Substitutions in a nanobody designed against a cold-shock protein

The target is a cold-shock DNA-binding family protein from Alphaproteobacteria.

Target sequence: MHTGNVVWFDTRRGFGFIRPDEGADIFVHRTALERAGLATLQPDQIVFFDVEMRDGAPTATDLTALN

Starting nanobody, numbered sequentially like the target: QVQLVESGGGLVQAGDSLRLSCAASGRSISDDTMGWFRQALGKEREFVAVINWDGGSTYYTDSVKGRFTISRDNAKNTVYLQMNSLKPEDTAVYYCARDRGDSSDDSESIAEVFYWGQGTQVTVSS

This is the structural model for those sequences.
């Protein structure tokens, strides 16, 4: 499990990036939000998540957002 | 049909500035999210900067914030990355990325949501 802050999320396009406490920013797709019952994410929002490799790239999964 | 051509890379010394350009072919970039990514040798491609479709919202990874500026010129169909106060840690191939706009809900990876350019090498010596 990882903790991070949302860098940005484009609600129209359905993707964005999360800045984890350590390491490079992590890609997130709206499907992960949908599974968590979230419509969008806001810059600087605190999130908890796991990282899975998808098509050779690290991708955020199992999101939990505060607020 | 969509092509992105990066230019402006090179070998510079720490503290120098460079400006990268990304010329897009085809339809106007005015409604697209555009971005810059970089990949250092032996590392994964990482997010650097994005300029949103809404005409000006910009976001940066923490390591470049305050030093790099993304901008666009819709009339020239071109995106720029102004890189100031360069550090050896900025050494990488820099890739321009353009929002595909047509990805499906089944497209859950970064490779599926962007068109990518060929990359331009930036090397910063100490």
């Amino acid at each position: 499990m990882h903790t991070g802050n949302v860098v940005w999320f484009d609600t129209r396009r359905g993707f964005g990036f999360i800045r984890p406490d350590e390491g490079a920013d992590i890609f997130v797709h709206r499907t992960a939000l949908e599974r968590a019952g979230l419509a969008t994410l806001q810059p600087d929002q605190i999130v908890f998540f796991d990282v899975e490799m998808r098509d050779g790239a690290p991708t955020a999964t199992d999101l939990t957002a505060l607020n | 049909q969509v092509q992105l051509v990066e230019s402006g890379g090179g070998l510079v010394q720490a503290g120098d500035s460079l400006r990268l350009s990304c010329a897009a072919s085809g339809r106007s970039i005015s409604d697209d999210t555009m971005g810059w990514f970089r990949q250092a040798l032996g590392k994964e491609r990482e997010f650097v900067a994005v300029i949103n479709w809404d005409g000006g919202s910009t976001y940066y990874t923490d390591s470049v914030k305050g030093r790099f500026t993304i901008s666009r010129d819709n009339a020239k169909n071109t995106v720029y990355l102004q890189m100031n106060s360069l550090k050896p840690e900025d050494t990488a191939v820099y890739y321009c990325a353009r929002d595909r706009g047509d990805s499906s809900d089944d497209s859950e990876s970064i490779a599926e949501v962007f068109y990518w350019g060929q990359g331009t090498q930036v090397t910063v010596s100490s």

Structures and binding outcomes alike are evaluated in silico, not measured.

The first variant, D32E, D105G and E108Y, is predicted to bind worse than its parent, the best design so far. In the parent, CDR1 Asp32 forms a salt bridge with target Arg13, while CDR3 Asp105 pairs with target Arg30 and Glu108 with target Arg35 and Arg54. Removing two acids may cost this attraction, but the variant has no reliable pose to confirm it.

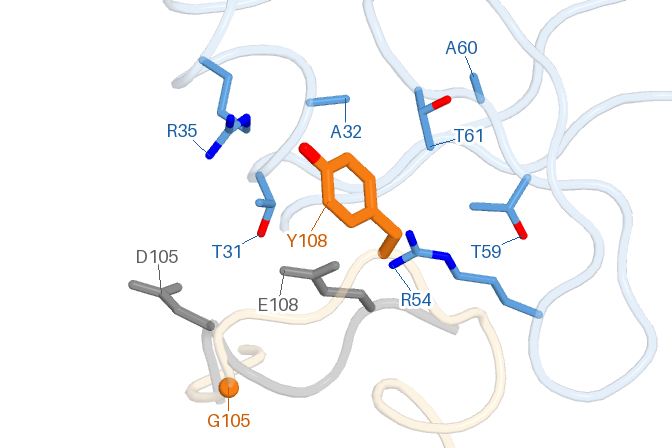
E108Y and D105G near target Thr31, Arg35 and Arg54, with old side chains gray, new ones orange and target residues blue. Each close-up shows one of several predicted models, with close polar atoms joined by dashes; the description keeps to bonds found in a majority of the models.

For Y59G, S104A and I110R, the computed result is much weaker binding. CDR2 Tyr59 originally rests against target Val7, Trp8 and Pro43, and CDR3 Ile110 against target Phe17 and Phe27. No dependable pose emerges, but deleting one ring and introducing a charge at a hydrophobic contact are both plausible costs.

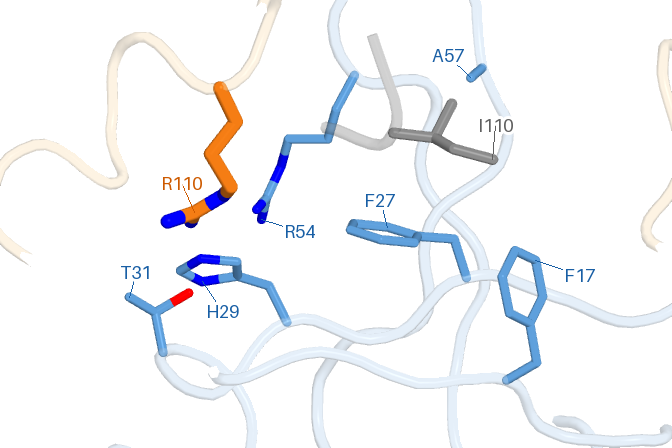
I110R laid onto the parent's pose, near target Phe17 and Phe27.

T33V, N52H and I110W leave the nanobody a weaker predicted binder. CDR1 Val33 gives up threonine's hydrogen bond to target Asp10, CDR2 His52 meets target Trp8, and Trp110 extends to target Ala57. The pose shifts and framework Phe37 loses target Phe17, perhaps because tryptophan is too bulky to fit the original arrangement.

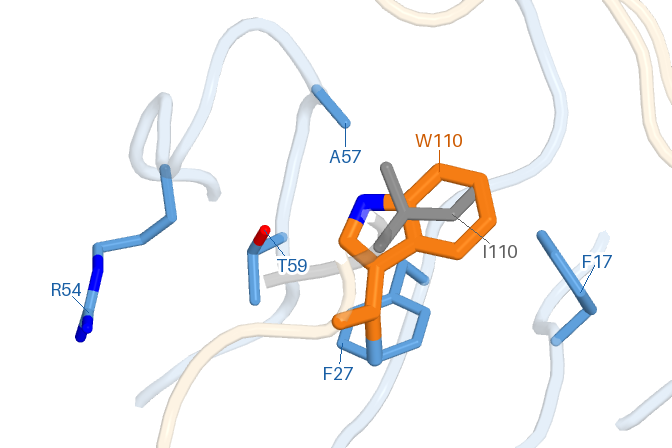
I110W near target Phe17, Phe27 and Ala57.

Swapping in D31H, D32N and E108D is expected to leave binding about the same, and the parent is kept. CDR1 His31 retains a hydrogen bond to target Arg13 that uses only its backbone. Asn32 loses the salt bridge to that arginine, and the shorter Asp108 pairs with target Arg54 but no longer Arg35. Those two lost pairs therefore appear dispensable.

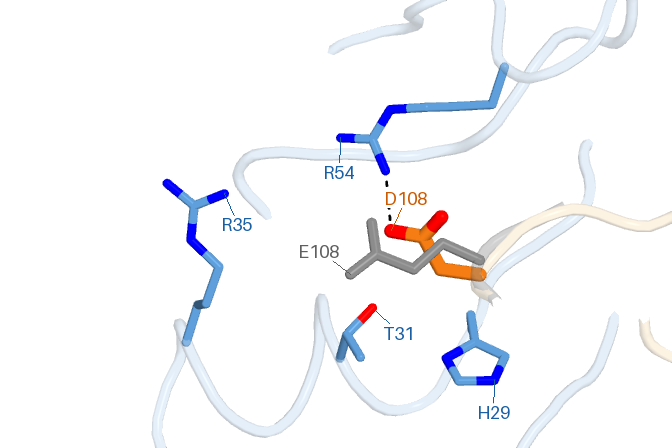
E108D near target His29, Arg35 and Arg54.

Under D32N, D99G and F114L, predicted affinity goes down. Asn32 now hydrogen-bonds to target Arg13, and CDR3 Leu114 still contacts target Phe15. CDR3 Gly99, however, loses aspartate's salt bridge to Arg13 and its packing against Phe15. Because D32N was tolerated in the preceding variant, the CDR3 substitutions are the likelier causes.

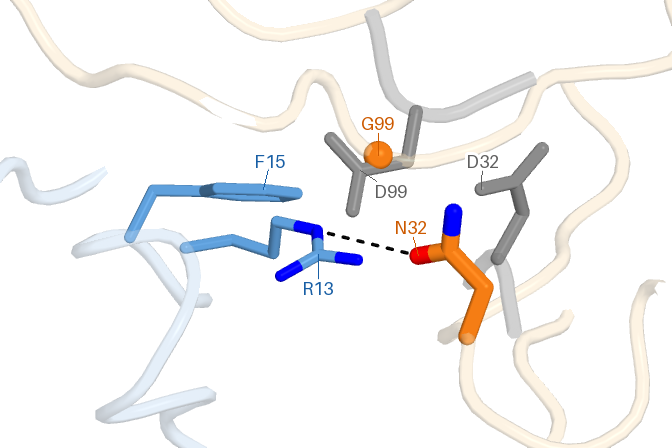
D99G and D32N near target Arg13 and Phe15.

With V50I, S104Y and F114R, the modelled variant is a far looser binder than the parent. CDR2 Val50 normally lies against target Trp8 and Phe114 against target Phe15, whereas CDR3 Ser104 only grazes the target. Crowding the tryptophan or placing a charge beside the phenylalanine could be responsible, though the pose is too uncertain to tell.

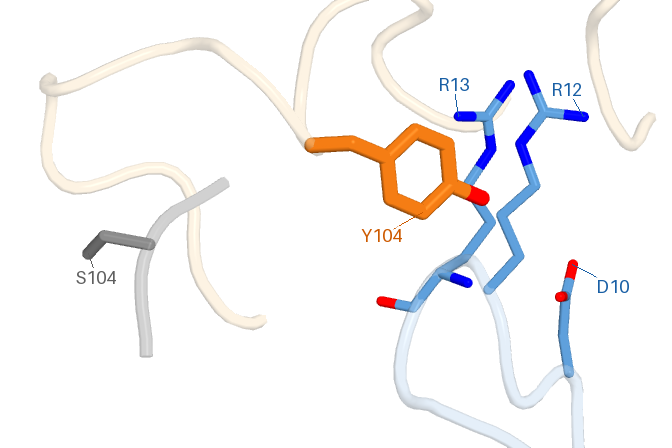
S104Y laid onto the parent's pose, near target Asp10, Arg12 and Arg13.

Compared with the parent, T33P, S104R and S109R are predicted to be worse. Pro33 cannot hydrogen-bond to target Asp10, and Arg104 finds no stable partner. CDR3 Arg109 replaces serine's hydrogen bond to target Asp55 with a salt bridge but loses target Arg54. The pose moves, pulling framework Phe37 and Phe47 off target Phe17 and Trp8, respectively, which may outweigh the new charge pair.

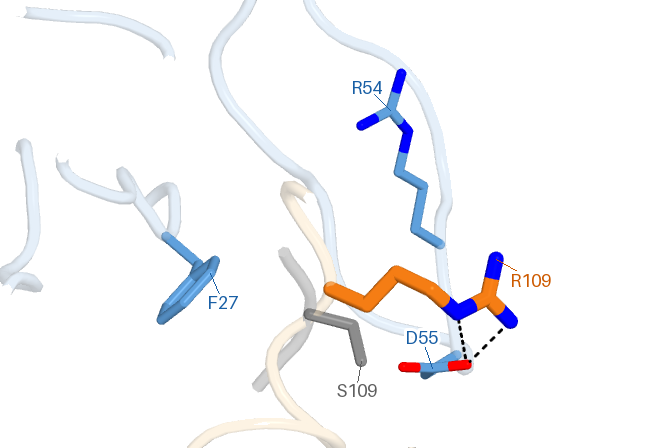
S109R near target Arg54 and Asp55.

Computation gives much weaker binding for G101S, S109P and I110T, all in CDR3. Proline removes the hydroxyl that bonds to target Asp55 and restricts the backbone, while threonine offers target Phe17 and Phe27 a smaller, more polar partner. Either could unseat the loop, and no trustworthy pose is found.

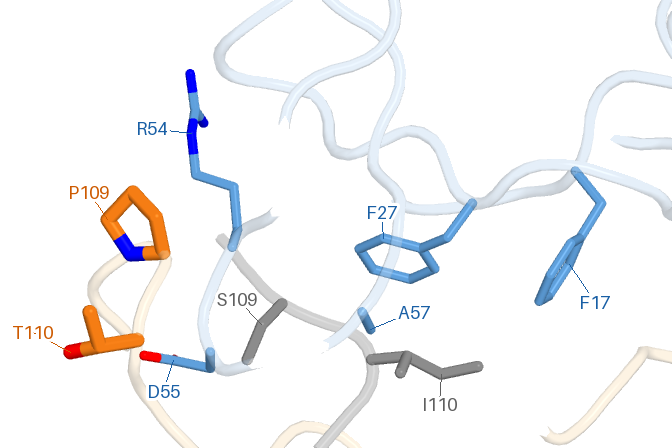
S109P and I110T laid onto the parent's pose, near target Phe17, Phe27 and Asp55.

Y59I, D99E and G101P make a roughly equal predicted binder, so the parent stays. Glu99 preserves the salt bridge to target Arg13, and Pro101 makes no lasting contact. In a shifted pose, Ile59 leaves target Val7, Trp8 and Pro43 for Phe17 and Asp25. A new backbone hydrogen bond from framework Phe47 to target Gly56 may help offset the losses.

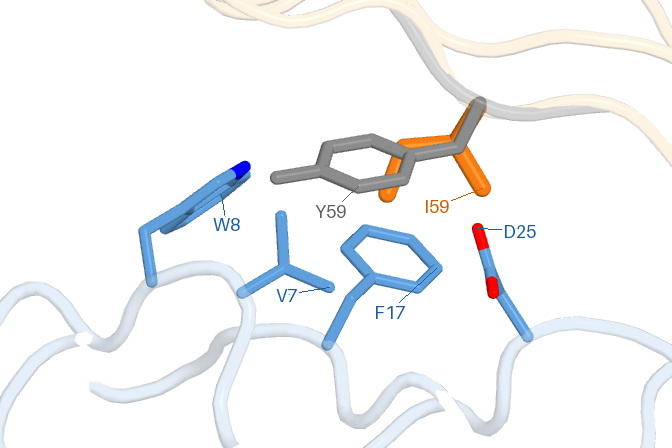
Y59I with the old binder laid onto the new pose, near target Val7, Trp8, Phe17 and Asp25.

Introducing V50T, Y59F and F114H is expected to leave a far weaker binder. Threonine and histidine would add polarity against target Trp8 and Phe15, respectively, while Phe59 keeps its ring but loses the hydroxyl. Poorer hydrophobic packing is a reasonable inference, although no reliable pose is available to test it.

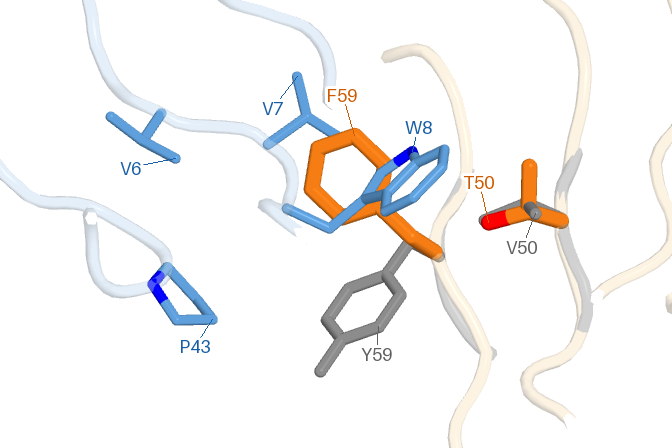
Y59F and V50T laid onto the parent's pose, near target Val7, Trp8 and Pro43.

Under N52Q, E108Y and I110L, predicted affinity rises sharply, and this variant becomes the parent. Leu110 keeps target Phe17 and Phe27 and adds Ala57, so its different branching may fit this surface better. Tyr108 gives up glutamate's salt bridges but still lies against target Thr31, and Gln52 lightly brushes target Trp8, Phe9 and Asp10. E108Y also appeared in the weaker first variant, so the gain belongs to the combination.

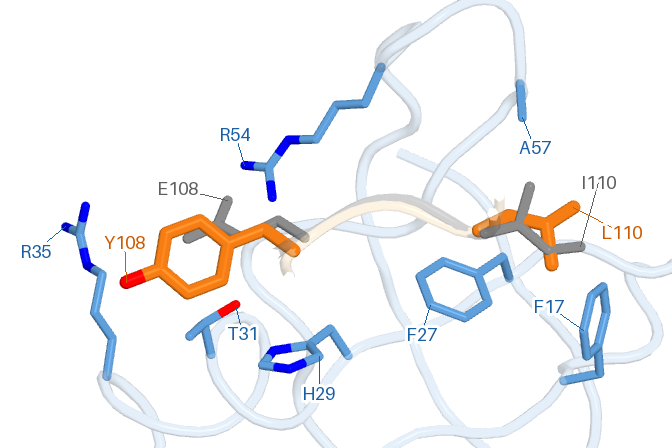
E108Y and I110L near target Phe17, Phe27, Thr31 and Ala57.

With T33V, S104D and D106E, the modelled variant binds more tightly than the parent and replaces it. Val33 trades the hydrogen bond to target Asp10 for packing against Trp8 and Asp10, while binder Gln52 gains a hydrogen bond to that aspartate. Neither new CDR3 acid makes a persistent contact. Valine may suit the site once glutamine supplies the polar partner, which would fit its poorer showing alongside His52.

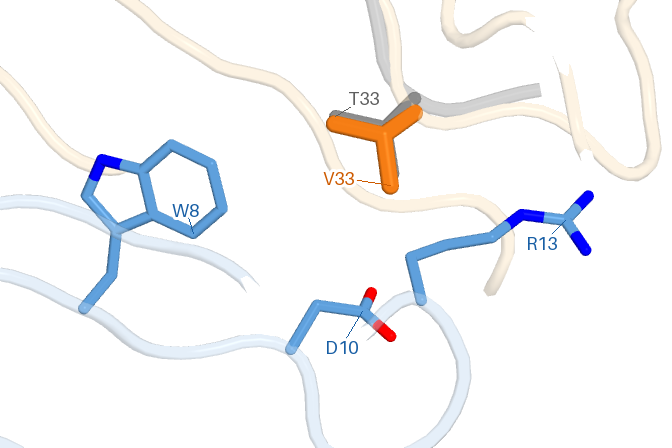
T33V near target Trp8 and Asp10.

Against this parent, V33T, L110I and V113L are predicted to be worse. Thr33 regains its hydrogen bond to target Asp10, but Gln52 loses its own and the packing of position 33 on target Trp8 disappears. Ile110 no longer reaches target Ala57, while CDR3 Leu113 keeps valine's contacts with target Phe15 and Phe27. The result is consistent with a preference for Val33 and Leu110, without isolating either.

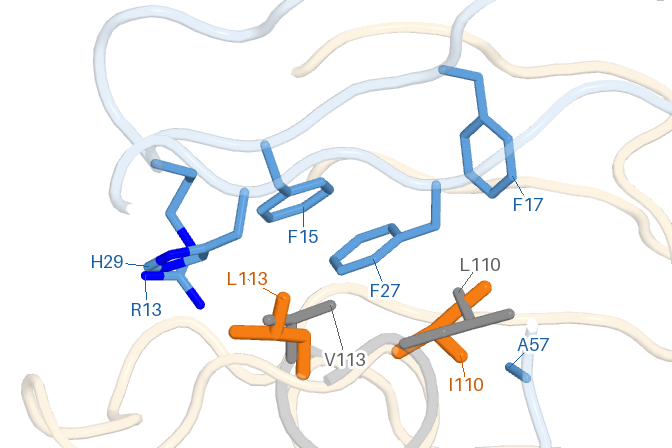
L110I and V113L near target Phe15, Phe17, Phe27 and Ala57.

For S103D, A111Y and E112G in CDR3, the computed result is tighter binding, and all three are carried forward. Tyr111 settles against target Ala57, where alanine only skimmed Asp55, and Gly112 removes an acid close to that target aspartate. Added packing and reduced repulsion probably both help, while Asp103 has no stable contact. Elsewhere, binder Asp104 takes over from Asp32 in pairing with target Arg13, and Tyr108 gains a backbone hydrogen bond to target Arg54.

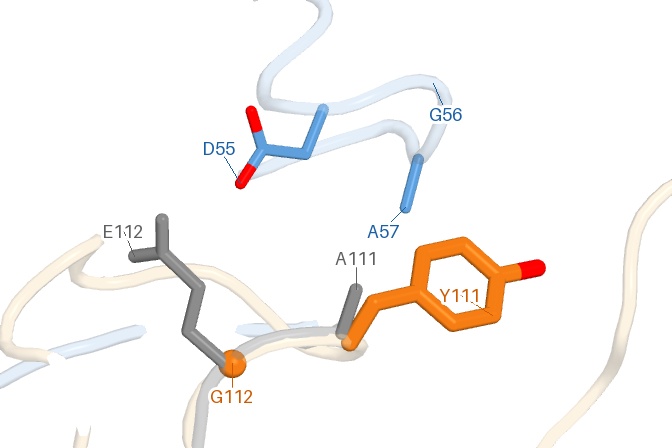
A111Y and E112G near target Asp55, Gly56 and Ala57.

I29F, Y108R and V113N leave the nanobody a weaker predicted binder. CDR1 position 29 stays out of steady contact. Arg108 retains tyrosine's contacts with target His29 and Thr31 but brings a positive charge near target Arg54, and Asn113 sets a polar amide against target Phe15 and Phe27. Both are plausible mismatches, and the binder also loses the Asp104 salt bridge.

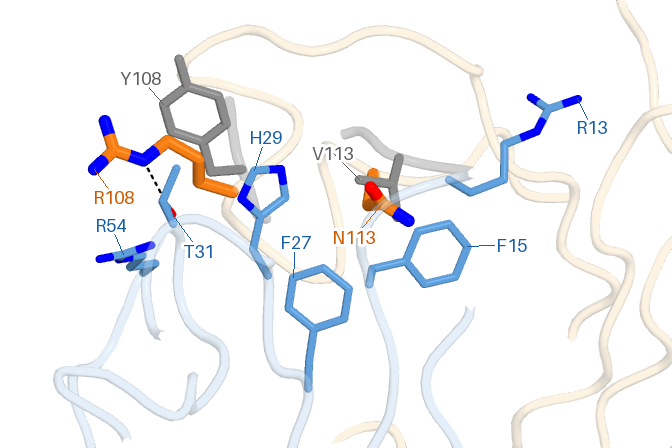
Y108R and V113N near target Phe15, Phe27, His29 and Arg54.

Swapping in D99H, Y108R and S109A is expected to weaken binding greatly. These substitutions remove the acid of a salt bridge to target Arg13, again place arginine near target Arg54, and delete the hydroxyl that bonds to target Asp55. With no dependable pose, their separate costs remain unknown.

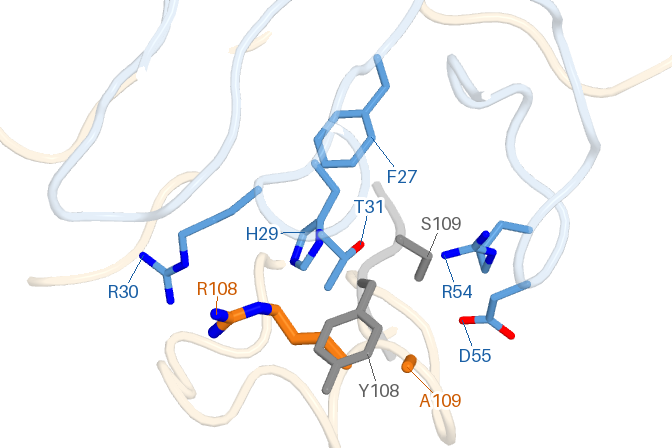
Y108R and S109A laid onto the parent's pose, near target His29, Thr31, Arg54 and Asp55.

The best design overall carries T33V, N52Q, S103D, S104D, D106E, E108Y, I110L, A111Y and E112G. It has a confidently modelled interface and is predicted to bind far better than the starting nanobody.

Final sequence: QVQLVESGGGLVQAGDSLRLSCAASGRSISDDVMGWFRQALGKEREFVAVIQWDGGSTYYTDSVKGRFTISRDNAKNTVYLQMNSLKPEDTAVYYCARDRGDDDDESYSLYGVFYWGQGTQVTVSS

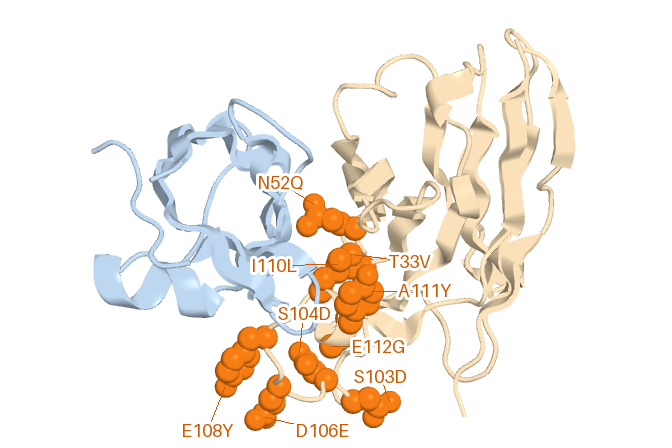
The final complex, with the target pale blue, the binder pale orange and side chains that differ from the start as orange spheres.

The predictions favor a binder that covers the target's exposed aromatic residues with well-fitted, largely nonpolar side chains. Binder Val33, Phe47, Val50 and Tyr59 surround target Trp8, while Phe37, Leu110, Val113 and Phe114 cover target Phe15, Phe17 and Phe27. Tyr108 and Tyr111 extend this packing to target His29, Thr31 and Ala57. Around that core, the predictions favor acids at binder positions 99 and 104 facing target Arg13, hydrogen bonds from Gln52 and Trp53 to target Asp10, and a small hydroxyl-bearing residue at 109 for target Asp55.

They disfavor polar or charged residues at binder positions 50, 110, 113 and 114, tryptophan at 110, arginine at 108, loss of the acid at 99 and an acid at 112. Because every variant combines several substitutions, each of these preferences is an inference from the pattern as a whole.